Side-chain choices for an antibody Fv against a MafI family immunity protein

A lysine on a loop just beyond a short helix marks one edge of the binding site on this target, a MafI family immunity protein from a viral metagenome. The rest of the site combines an acidic loop with helices that expose small and hydrophobic side chains.

The target sequence is: MKVTNTDLLKNRYKYSIDILEQNIVENHLDEKILLATQKLTPEFCVKYILDLDIEGGGEESYIFDVCYILGFQKHITEKELMDLIST

The binder is an antibody Fv, whose VH and VL chains start as: VH: EVQLVQSGAEVKKPGSSVKVSCKASGYSIRRDIISWVRQAPGQGLEWMGEIEVLWGDTYYAQKFQGRVTITADESTSTAYMELSSLRSEDTAVYYCARMDLFRRSAFDYWGQGTLVTVSS VL: NFMLTQPHSVSESPGKTVTISCTRSSGNIRYYHVQWYQQRPGSAPTTVIYRDSNRPSGVPDRFSGSIDSSSNSASLTISGLKTEDEADYYCQSFDSSSNARVFGGGTKLTVL

Co-folded model of the target and the binder:
């Protein structure tokens, strides 16, 4: 199933994690749009979104840290993310 | 120039409702989170709730759940906060404030505030 | 369901340095970015620090923010104090469990 960033913006909470995984690289799905529109898993967030090694840019850049992810994904806990990072 | 302009001061009786408007000029509020924050005389800031304008999702502080309703009209770039069953302790300045839906960092624009006085 | 605790007031002389603390009662403060707002009498608040330590354009570099994970606290530091810095200062953070934004109780800064 082909999914684009436009599809994500039009269809909140529609796509399963398996469909999102099949499309994130192939169709260049945007991390902030994924976070804002879809229900993700801690595993998906750690694998595809979380970036602990990025140096911050200027005022206009996005930093995909734990705080940013938790701001969108209300069902995910700090502990769930940190437990995955430690393994 | 981005501005949030609020409706004027109001004097209300206990048990009534008030609806405060917050109009954005110079841009569309489509990508905004619009929050409402109140401040009683001599007191601190108190977050009441917010709306994600793009999707219409609302979130309310537990203290105000059931009494507050936040709405937005994207076509007029205006957000509204309605507070019902007013009491004297609801006397406060009411602010609207916005942040970008996707950055979610700070309230970077604030309205001028609207004084609501509740007195019998 | 958390609180941000600030000292009620602080004071210091012009040219000196003041630090205002903000302690989070539960959850790790490092993972719920802290903003700082300045409010002068009769005015709406304005942002002086966002995401713990960043200054918006137009905010002087004598304003700085920091996080101390061991005490679960944030600090706003104002160096080279000026009389125009006399204001109320609020920290603010987020509570993911209740989807609520929370302000600290506020700190009145007096510049003597």
């Amino acid at each position: 199933m082909k999914v684009t960033n436009t599809d994500l913006l039009k269809n909140r909470y529609k796509y399963s994690i398996d469909i999102l995984e099949q499309n994130i690289v192939e169709n260049h799905l945007d991390e902030k749009i994924l976070l804002a529109t879809q229900k993700l898993t801690p595993e998906f967030c750690v694998k595809y979104i979380l970036d602990l090694d990025i140096e911050g840019g200027g005022e206009e850049s996005y930093i995909f840290d734990v705080c940013y992810i938790l701001g969108f994904q209300k069902h995910i806990t700090e502990k769930e993310l940190m437990d995955l990072i430690s393994t | 120039e981005v501005q949030l302009v609020q409706s004027g001061a109001e004097v209300k009786k206990p048990g009534s409702s008030v609806k405060v408007s917050c109009k954005a000029s110079g841009y569309s509020i489509r990508r905004d989170i619009i929050s409402w924050v109140r401040q009683a005389p001599g007191q601190g800031l108190e977050w009441m709730g917010e709306i994600e304008v793009l999707w219409g999702d609302t979130y309310y502080a537990q203290k105000f759940q059931g009494r507050v309703t936040i709405t937005a009209d994207e076509s007029t770039s205006t957000a509204y906060m309605e507070l019902s069953s007013l009491r004297s302790e609801d006397t406060a300045v009411y602010y609207c404030a916005r942040m970008d839906l996707f950055r979610r960092s700070a309230f970077d624009y604030w309205g001028q505030g609207t004084l609501v006085t509740v007195s019998s | 369901n958390f609180m941000l605790t600030q000292p009620h007031s602080v004071s210091e002389s012009p040219g000196k340095t003041v630090t205002i603390s903000c302690t989070r009662s539960s959850g790790n403060i490092r993972y719920y970015h802290v903003q700082w707002y300045q409010q002068r009498p009769g005015s709406a608040p304005t942002t002086v620090i966002y995401r713990d330590s960043n200054r918006p354009s137009g905010v002087p570099d004598r304003f700085s923010g920091s996080i101390d994970s061991s005490s679960n606290s944030a600090s706003l530091t104002i160096s080279g104090l000026k009389t125009e810095d006399e204001a109320d200062y609020y920290c603010q953070s987020f509570d993911s469990s209740s989807n609520a934004r929370v302000f600290g109780g506020g700190t009145k800064l007096t510049v003597l």

All structures and binding effects here are computed rather than measured, so they may be mistaken. Binder residues carry the prefix VH or VL, and numbering runs sequentially along each chain instead of following an antibody scheme. The target's lysine is K74.

1. What does VL N99H do to an asparagine in CDR-L3 that lies against target K74 and hydrogen-bonds to it? Predicted affinity decreases sharply, and the starting design is kept. The variant has no reliable modelled pose, so its contacts are unknown. A rigid histidine ring may fit poorly beside the lysine, but that is only a guess.

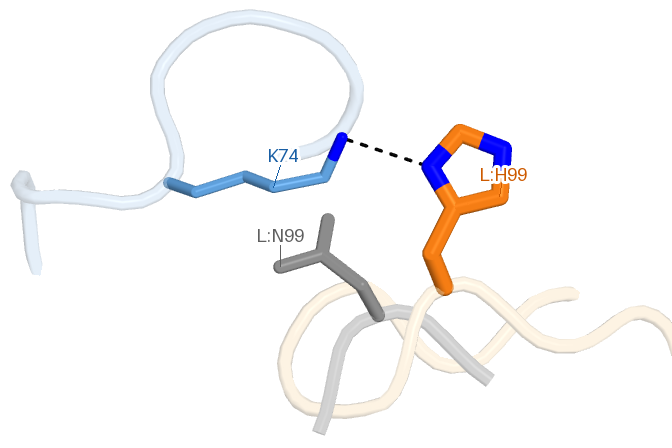
VL N99H beside target K74, with the old side chain in gray, the new one in orange and the target in blue. Throughout, dashed lines are the polar contacts of just the one model drawn; only those that persist from model to model count as bonds in the text.

2. How does VH F102W fare in CDR-H3, where phenylalanine rests on target K32 and A36 and its backbone hydrogen-bonds to target Y68? The substitution is computed to be favorable and is carried forward. Tryptophan keeps those contacts and also reaches target Y62. Its larger ring probably covers more of this surface, enough to outweigh two losses elsewhere: VH W55 leaves target T37, and VL N99 gives up its hydrogen bond to target K74.

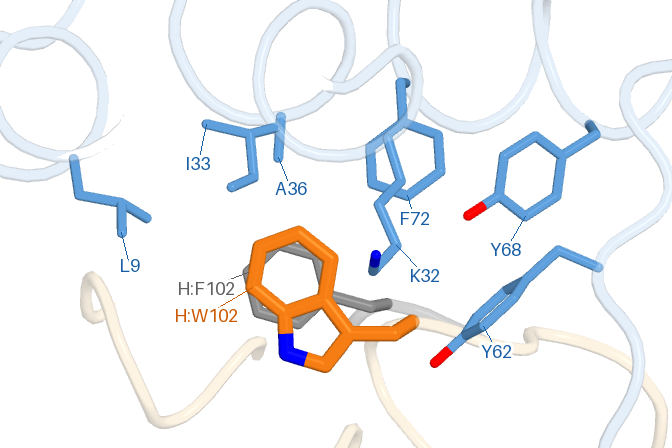
VH F102W among target K32, I33, A36, Y62 and Y68.

3. What follows from VL Y31K in CDR-L1, where tyrosine now lies on target V66 and M82 and shares a backbone hydrogen bond with target C67? Predicted affinity decreases, so tyrosine stays. Of those partners lysine keeps only M82, although VL N99 regains its hydrogen bond to target K74. Poorer coverage of the hydrophobic patch is the likely cost.

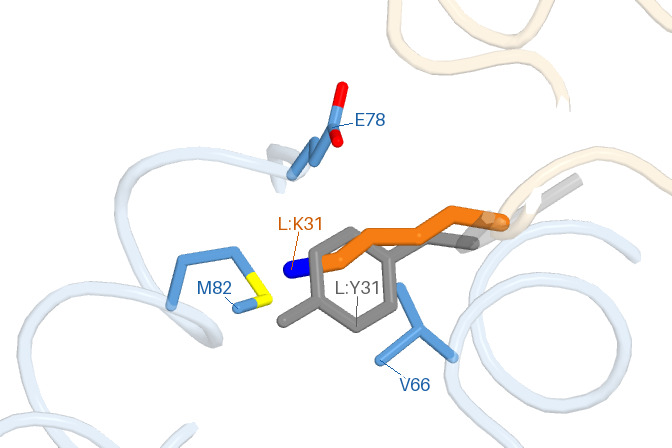
VL Y31K with target V66, E78 and M82.

4. What happens when VH D57W/W102I is combined with VL Y31D? The aspartate forms a salt bridge with target R12, the tryptophan contacts target K32, A36, Y62 and Y68, and the tyrosine meets target V66, C67 and M82. The set is computed to be strongly unfavorable and is dropped. No dependable pose emerges. Removing a charge pair and two aromatic contacts could all hurt, and their shares cannot be separated.

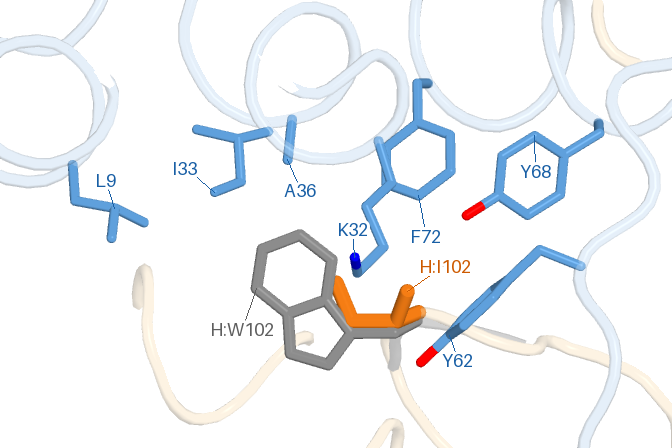
VH W102I, laid onto the earlier design's pose, near target K32, A36, Y62 and Y68.

5. What is the effect of VH L101F, at a CDR-H3 leucine that only grazes target F72? Predicted affinity increases greatly, making this the best design so far. Phenylalanine settles against target A36 and F72, while VH W102 gains target I33 and VH W55 returns to target T37. The ring seems to fill a hydrophobic space that leucine leaves open, seating its neighbors more closely too.

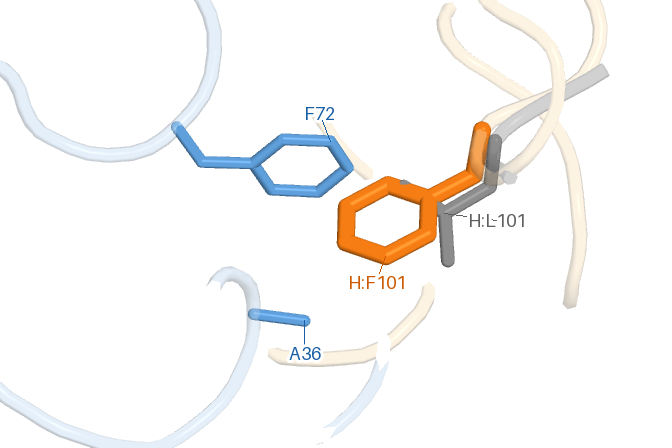
VH L101F with target A36 and F72.

6. How does the interface respond to VL H33T, given that this CDR-L1 histidine hydrogen-bonds to target D65 and leans on target C67? Predicted affinity is about the same, and histidine is retained. The shorter threonine hardly reaches either partner, but VL Y32 picks up contact with target C67. That may compensate, or the histidine's hydrogen bond may be worth little.

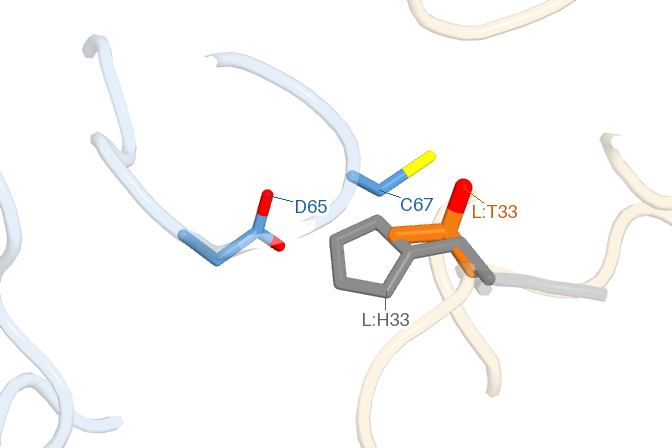
VL H33T beside target D65 and C67.

7. What comes of VH L54F together with VL Y31R/F94Y? The leucine has no lasting target contact, the tyrosine meets target V66, C67 and M82, and the phenylalanine lies on target L70 and G71. The combination is computed to be favorable, and all three substitutions are carried forward. VL R31 spans target V66, E78 and M82 and forms a salt bridge with E78. VL Y94 hydrogen-bonds to target K74, while VH F54 just brushes target L9. Elsewhere, VH E52 gains a salt bridge to target K74, VH W55 a hydrogen bond to the backbone of target A36, and VL Y32 a contact with target C67. Better polar pairing may explain the gain, but no single substitution can be credited.

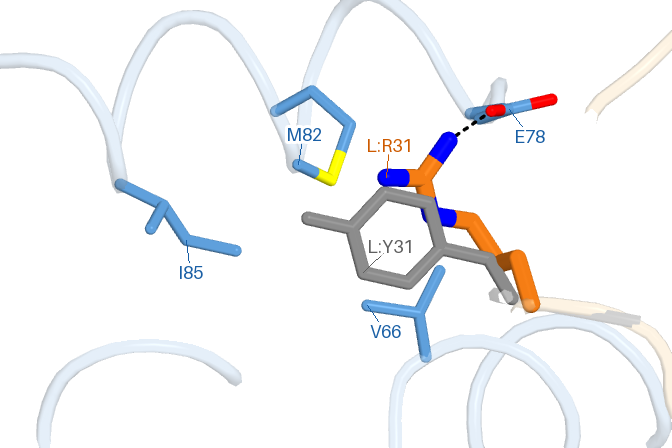
VL Y31R with target V66, E78, M82 and I85.

8. How does VH E52V with VL R31S/R51Y compare? The old residues form salt bridges with target K74, E78 and D65, respectively. VL R31 also covers target V66 and M82, and VL R51 touches target I63. Predicted affinity decreases steeply, and none is kept. Valine makes no stable contact, serine hydrogen-bonds to target E78 and through its backbone to target C67, and tyrosine moves to target G57. Nearby contacts rearrange, with VL Y50 no longer resting on target E59. Losing the charge pairs is a plausible cause, though they need not matter equally.

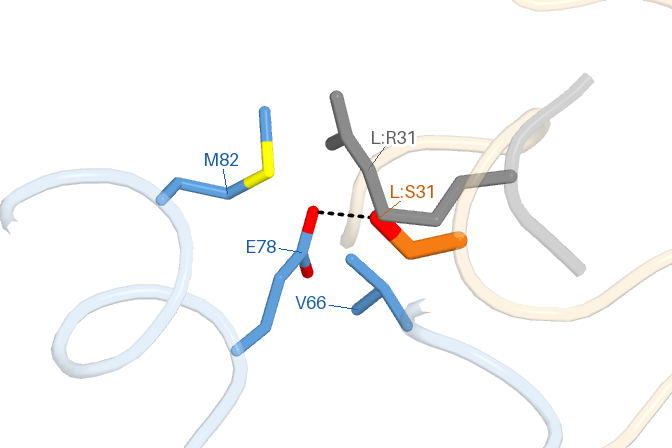
VL R31S near target V66, E78 and M82.

9. What does VL R31M do by itself, where arginine lies across target V66, E78 and M82 and pairs with the charge of E78? Predicted affinity is essentially unchanged, and arginine stays. Methionine covers the same residues without a salt bridge. Together with the result for lysine, which has a positive charge but misses V66, this suggests that packing across the patch matters more than charge.

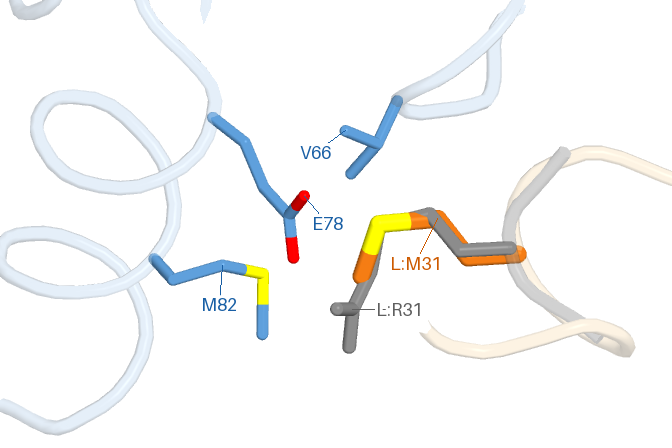
VL R31M against target V66, E78 and M82.

10. Where does VH W55Q with VL N54L/N99Q lead? The CDR-H2 tryptophan rests on target R12 and T37 and hydrogen-bonds to the backbone of target A36. VL N54 skims target G57, and VL N99 lies against target K74. This trial is computed to be unfavorable and is set aside. VH Q55 keeps the bond to A36 and adds one to R12, but loses T37. VL L54 remains marginal, and VL Q99 adds a hydrogen bond to the backbone of K74. The new bonds may not repay the loss of a broad ring, although that substitution is not tested alone.

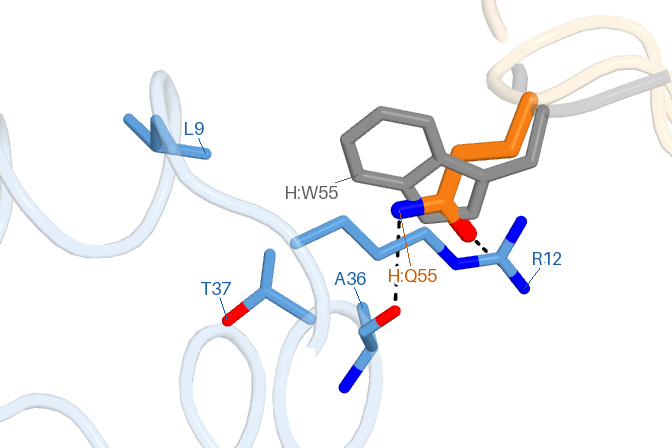
VH W55Q among target L9, R12, A36 and T37.

11. What changes with VL Y32N, at a CDR-L1 tyrosine that touches target C67 and E78 and hydrogen-bonds to the latter? The substitution is computed to be roughly neutral and is not adopted. Asparagine keeps only C67, and VL H33 stops resting on that cysteine. The ring and its hydrogen bond apparently add little, perhaps because VL R31 already engages target E78.

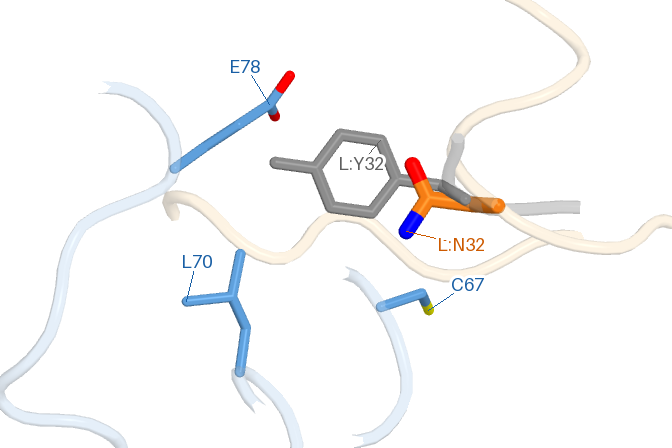
VL Y32N with target C67, L70 and E78.

12. What results from VH W102Q/R104Q plus VL N99W? VH W102 contacts target K32, I33, A36, Y62 and Y68. VH R104 hydrogen-bonds to the backbone of target G71 and lies on target F72, close to target K74, which VL N99 touches. There is a large decrease in predicted affinity, and the variant is discarded. Its pose is too uncertain to assign contacts. Two weakened CDR-H3 anchors could be responsible, as could a bulky ring at VL position 99, where histidine also fares badly.

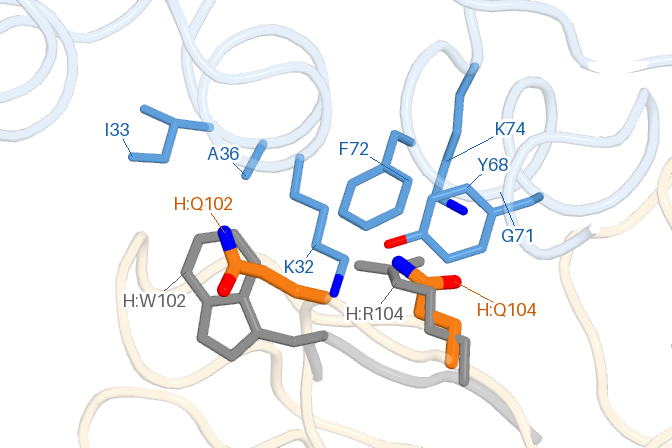
VH W102Q/R104Q with target K32, I33, A36, Y68, G71, F72 and K74.

13. What about VH R104I alone, replacing an arginine that engages the backbone of target G71 and the side of target F72 but sits near the like charge of target K74? It is computed to be highly unfavorable, so arginine remains. Isoleucine still touches F72 but has no side-chain donor for G71, and VH W102 loses target Y62. The hydrogen bond probably helps position CDR-H3, which would outweigh any repulsion from the lysine.

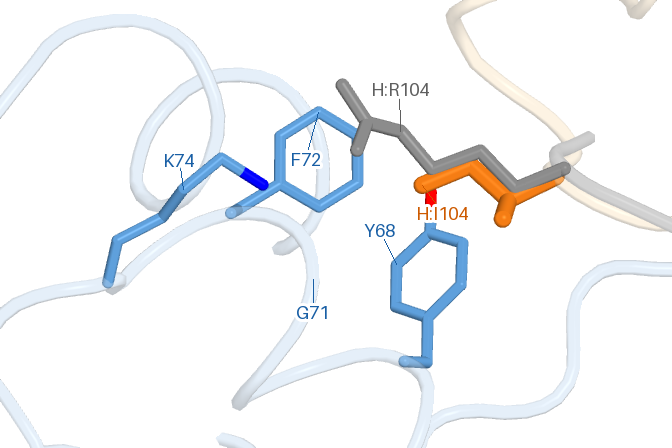
VH R104I beside target Y68, G71, F72 and K74.

14. How do VH W55F/F101L and VL H33S behave together? Beforehand, the tryptophan engages target R12, A36 and T37, the phenylalanine sits on target A36 and F72, and the histidine meets target D65 and C67. Predicted affinity decreases markedly, leaving the best design so far in place. VH F55 keeps its neighbors but lacks the hydrogen bond, while VH L101 and VL S33 scarcely reach the target. Also lost are the links from VH E52 to target K74, VH W102 to target I33 and VH R103 to the backbone of target S61. Trial 5 makes the return to leucine a likely contributor, though the other substitutions may add to the cost.

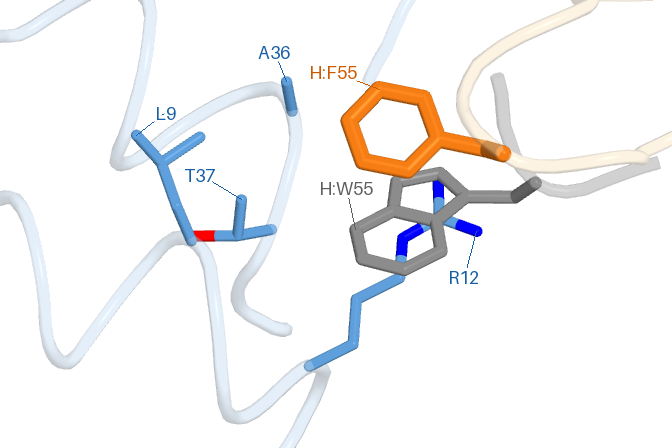
VH W55F with target L9, R12, A36 and T37.

15. What if VH F101L comes with VL Y32E/N54T instead? The phenylalanine contacts target A36 and F72, the tyrosine contacts target C67 and E78, and the asparagine lightly touches target G57. This set is computed to be very unfavorable and is not kept. No trustworthy pose is found. Leucine presumably leaves the hydrophobic space underfilled again, and the new glutamate may be repelled by target E78, but there are no contacts to confirm either idea.

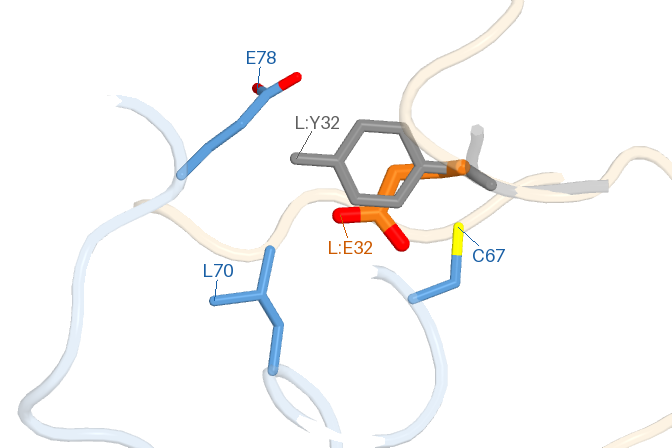
VL Y32E near target C67, L70 and E78.

16. How does VH E52Y play out in CDR-H2, where glutamate forms a salt bridge with target K74? Predicted affinity decreases by a wide margin, and glutamate is retained. Tyrosine does hydrogen-bond to the lysine, but VH W55 and VH R103 lose their bonds to the target backbone at A36 and S61. A neutral hydroxyl appears to be a poor stand-in for the negative charge, and the larger ring may also shift the interface.

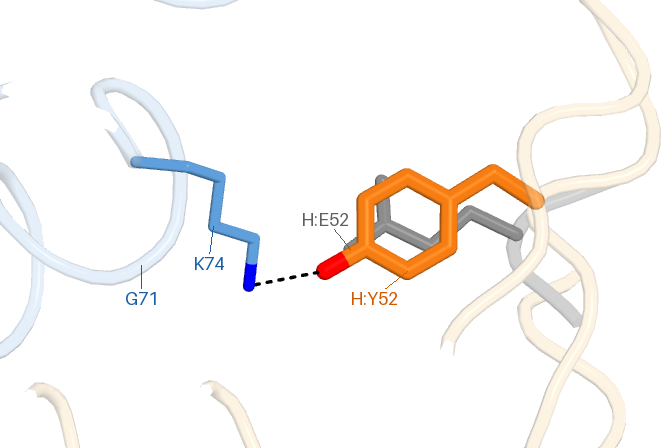
VH E52Y with target G71 and K74.

17. What does VL Y50K bring to a framework position where tyrosine lies against target E59 and hydrogen-bonds to its backbone? Predicted affinity holds about level, and tyrosine stays. Lysine still rests on E59 and trades the backbone bond for a salt bridge. The two interactions seem to be of similar value on this acidic loop.

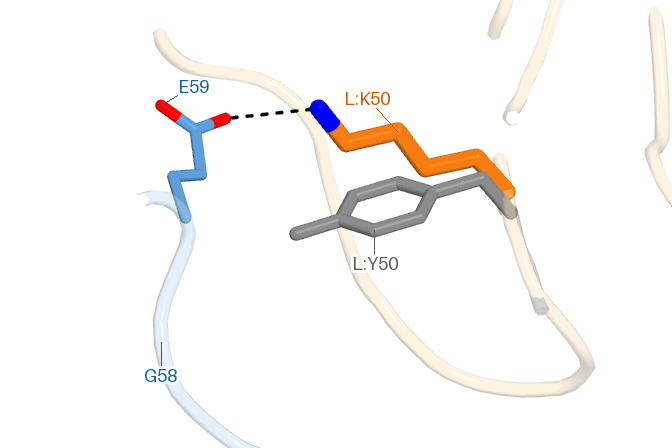
VL Y50K beside target G58 and E59.

18. What is the consequence of VL S57Q, at a CDR-L2 serine whose backbone hydrogen-bonds to target E59? The substitution is computed to make little difference, and serine is kept. Glutamine makes only glancing contact with E59, which suggests that the original hydrogen bond contributes little.

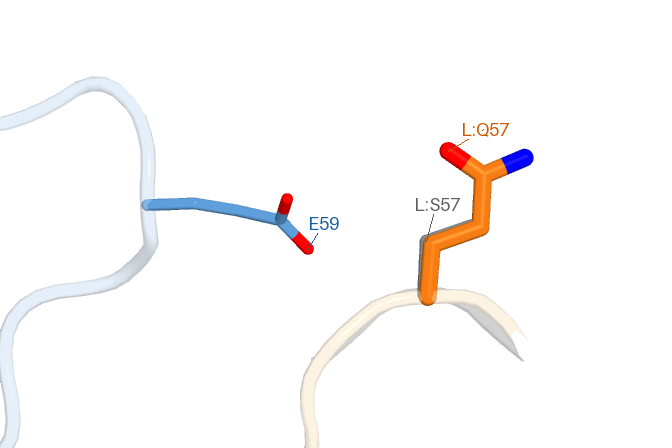
VL S57Q next to target E59.

The best design overall is the one from trial 7, carrying VH L54F/L101F/F102W and VL Y31R/F94Y. Its predicted affinity is far higher than that of the starting design, and its interface is modelled with confidence.

Its sequence is: VH: EVQLVQSGAEVKKPGSSVKVSCKASGYSIRRDIISWVRQAPGQGLEWMGEIEVFWGDTYYAQKFQGRVTITADESTSTAYMELSSLRSEDTAVYYCARMDFWRRSAFDYWGQGTLVTVSS VL: NFMLTQPHSVSESPGKTVTISCTRSSGNIRRYHVQWYQQRPGSAPTTVIYRDSNRPSGVPDRFSGSIDSSSNSASLTISGLKTEDEADYYCQSYDSSSNARVFGGGTKLTVL

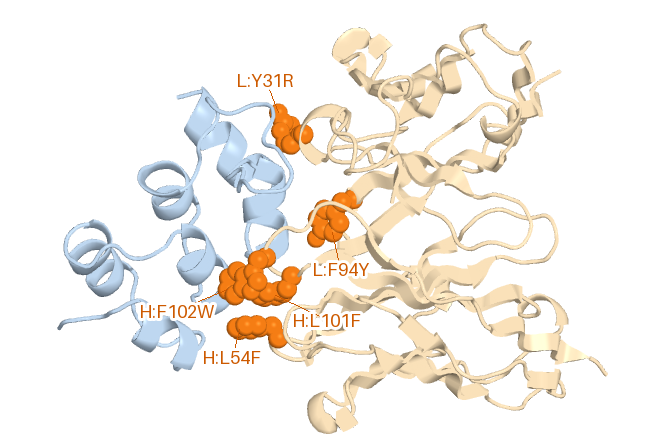
The whole final complex, with the target in pale blue, the binder in pale orange and the side chains that differ from the start as orange spheres.

The predictions favor a binder built around CDR-H3, with large aromatic side chains on the target's hydrophobic surface. Phenylalanine at VH 101 suits target A36 and F72, and tryptophan at VH 102 spans target K32, I33, A36 and Y62. Beside them, arginine at VH 104 supplies a hydrogen bond to the backbone of target G71. Each of these preferences is supported by a single substitution, as is glutamate at VH 52 opposite target K74.

At VL 31, the predictions favor a side chain that covers both target V66 and M82, with arginine and methionine serving about equally. Tryptophan at VH 55, aspartate at VH 57, arginine at VL 51 and tyrosine at VL 94 all make plausible contacts, but the evidence for them comes only from combined substitutions. VH R103 holds the backbone of the acidic loop and is never varied. VL positions 32, 33, 50 and 57 each tolerate the one replacement tested alone.

The changes to avoid, by these predictions, are shrinking the CDR-H3 aromatics, removing the hydrogen-bond donor at VH 104, taking the acidic partner away from target K74, and placing lysine at VL 31 or a ring at VL 99.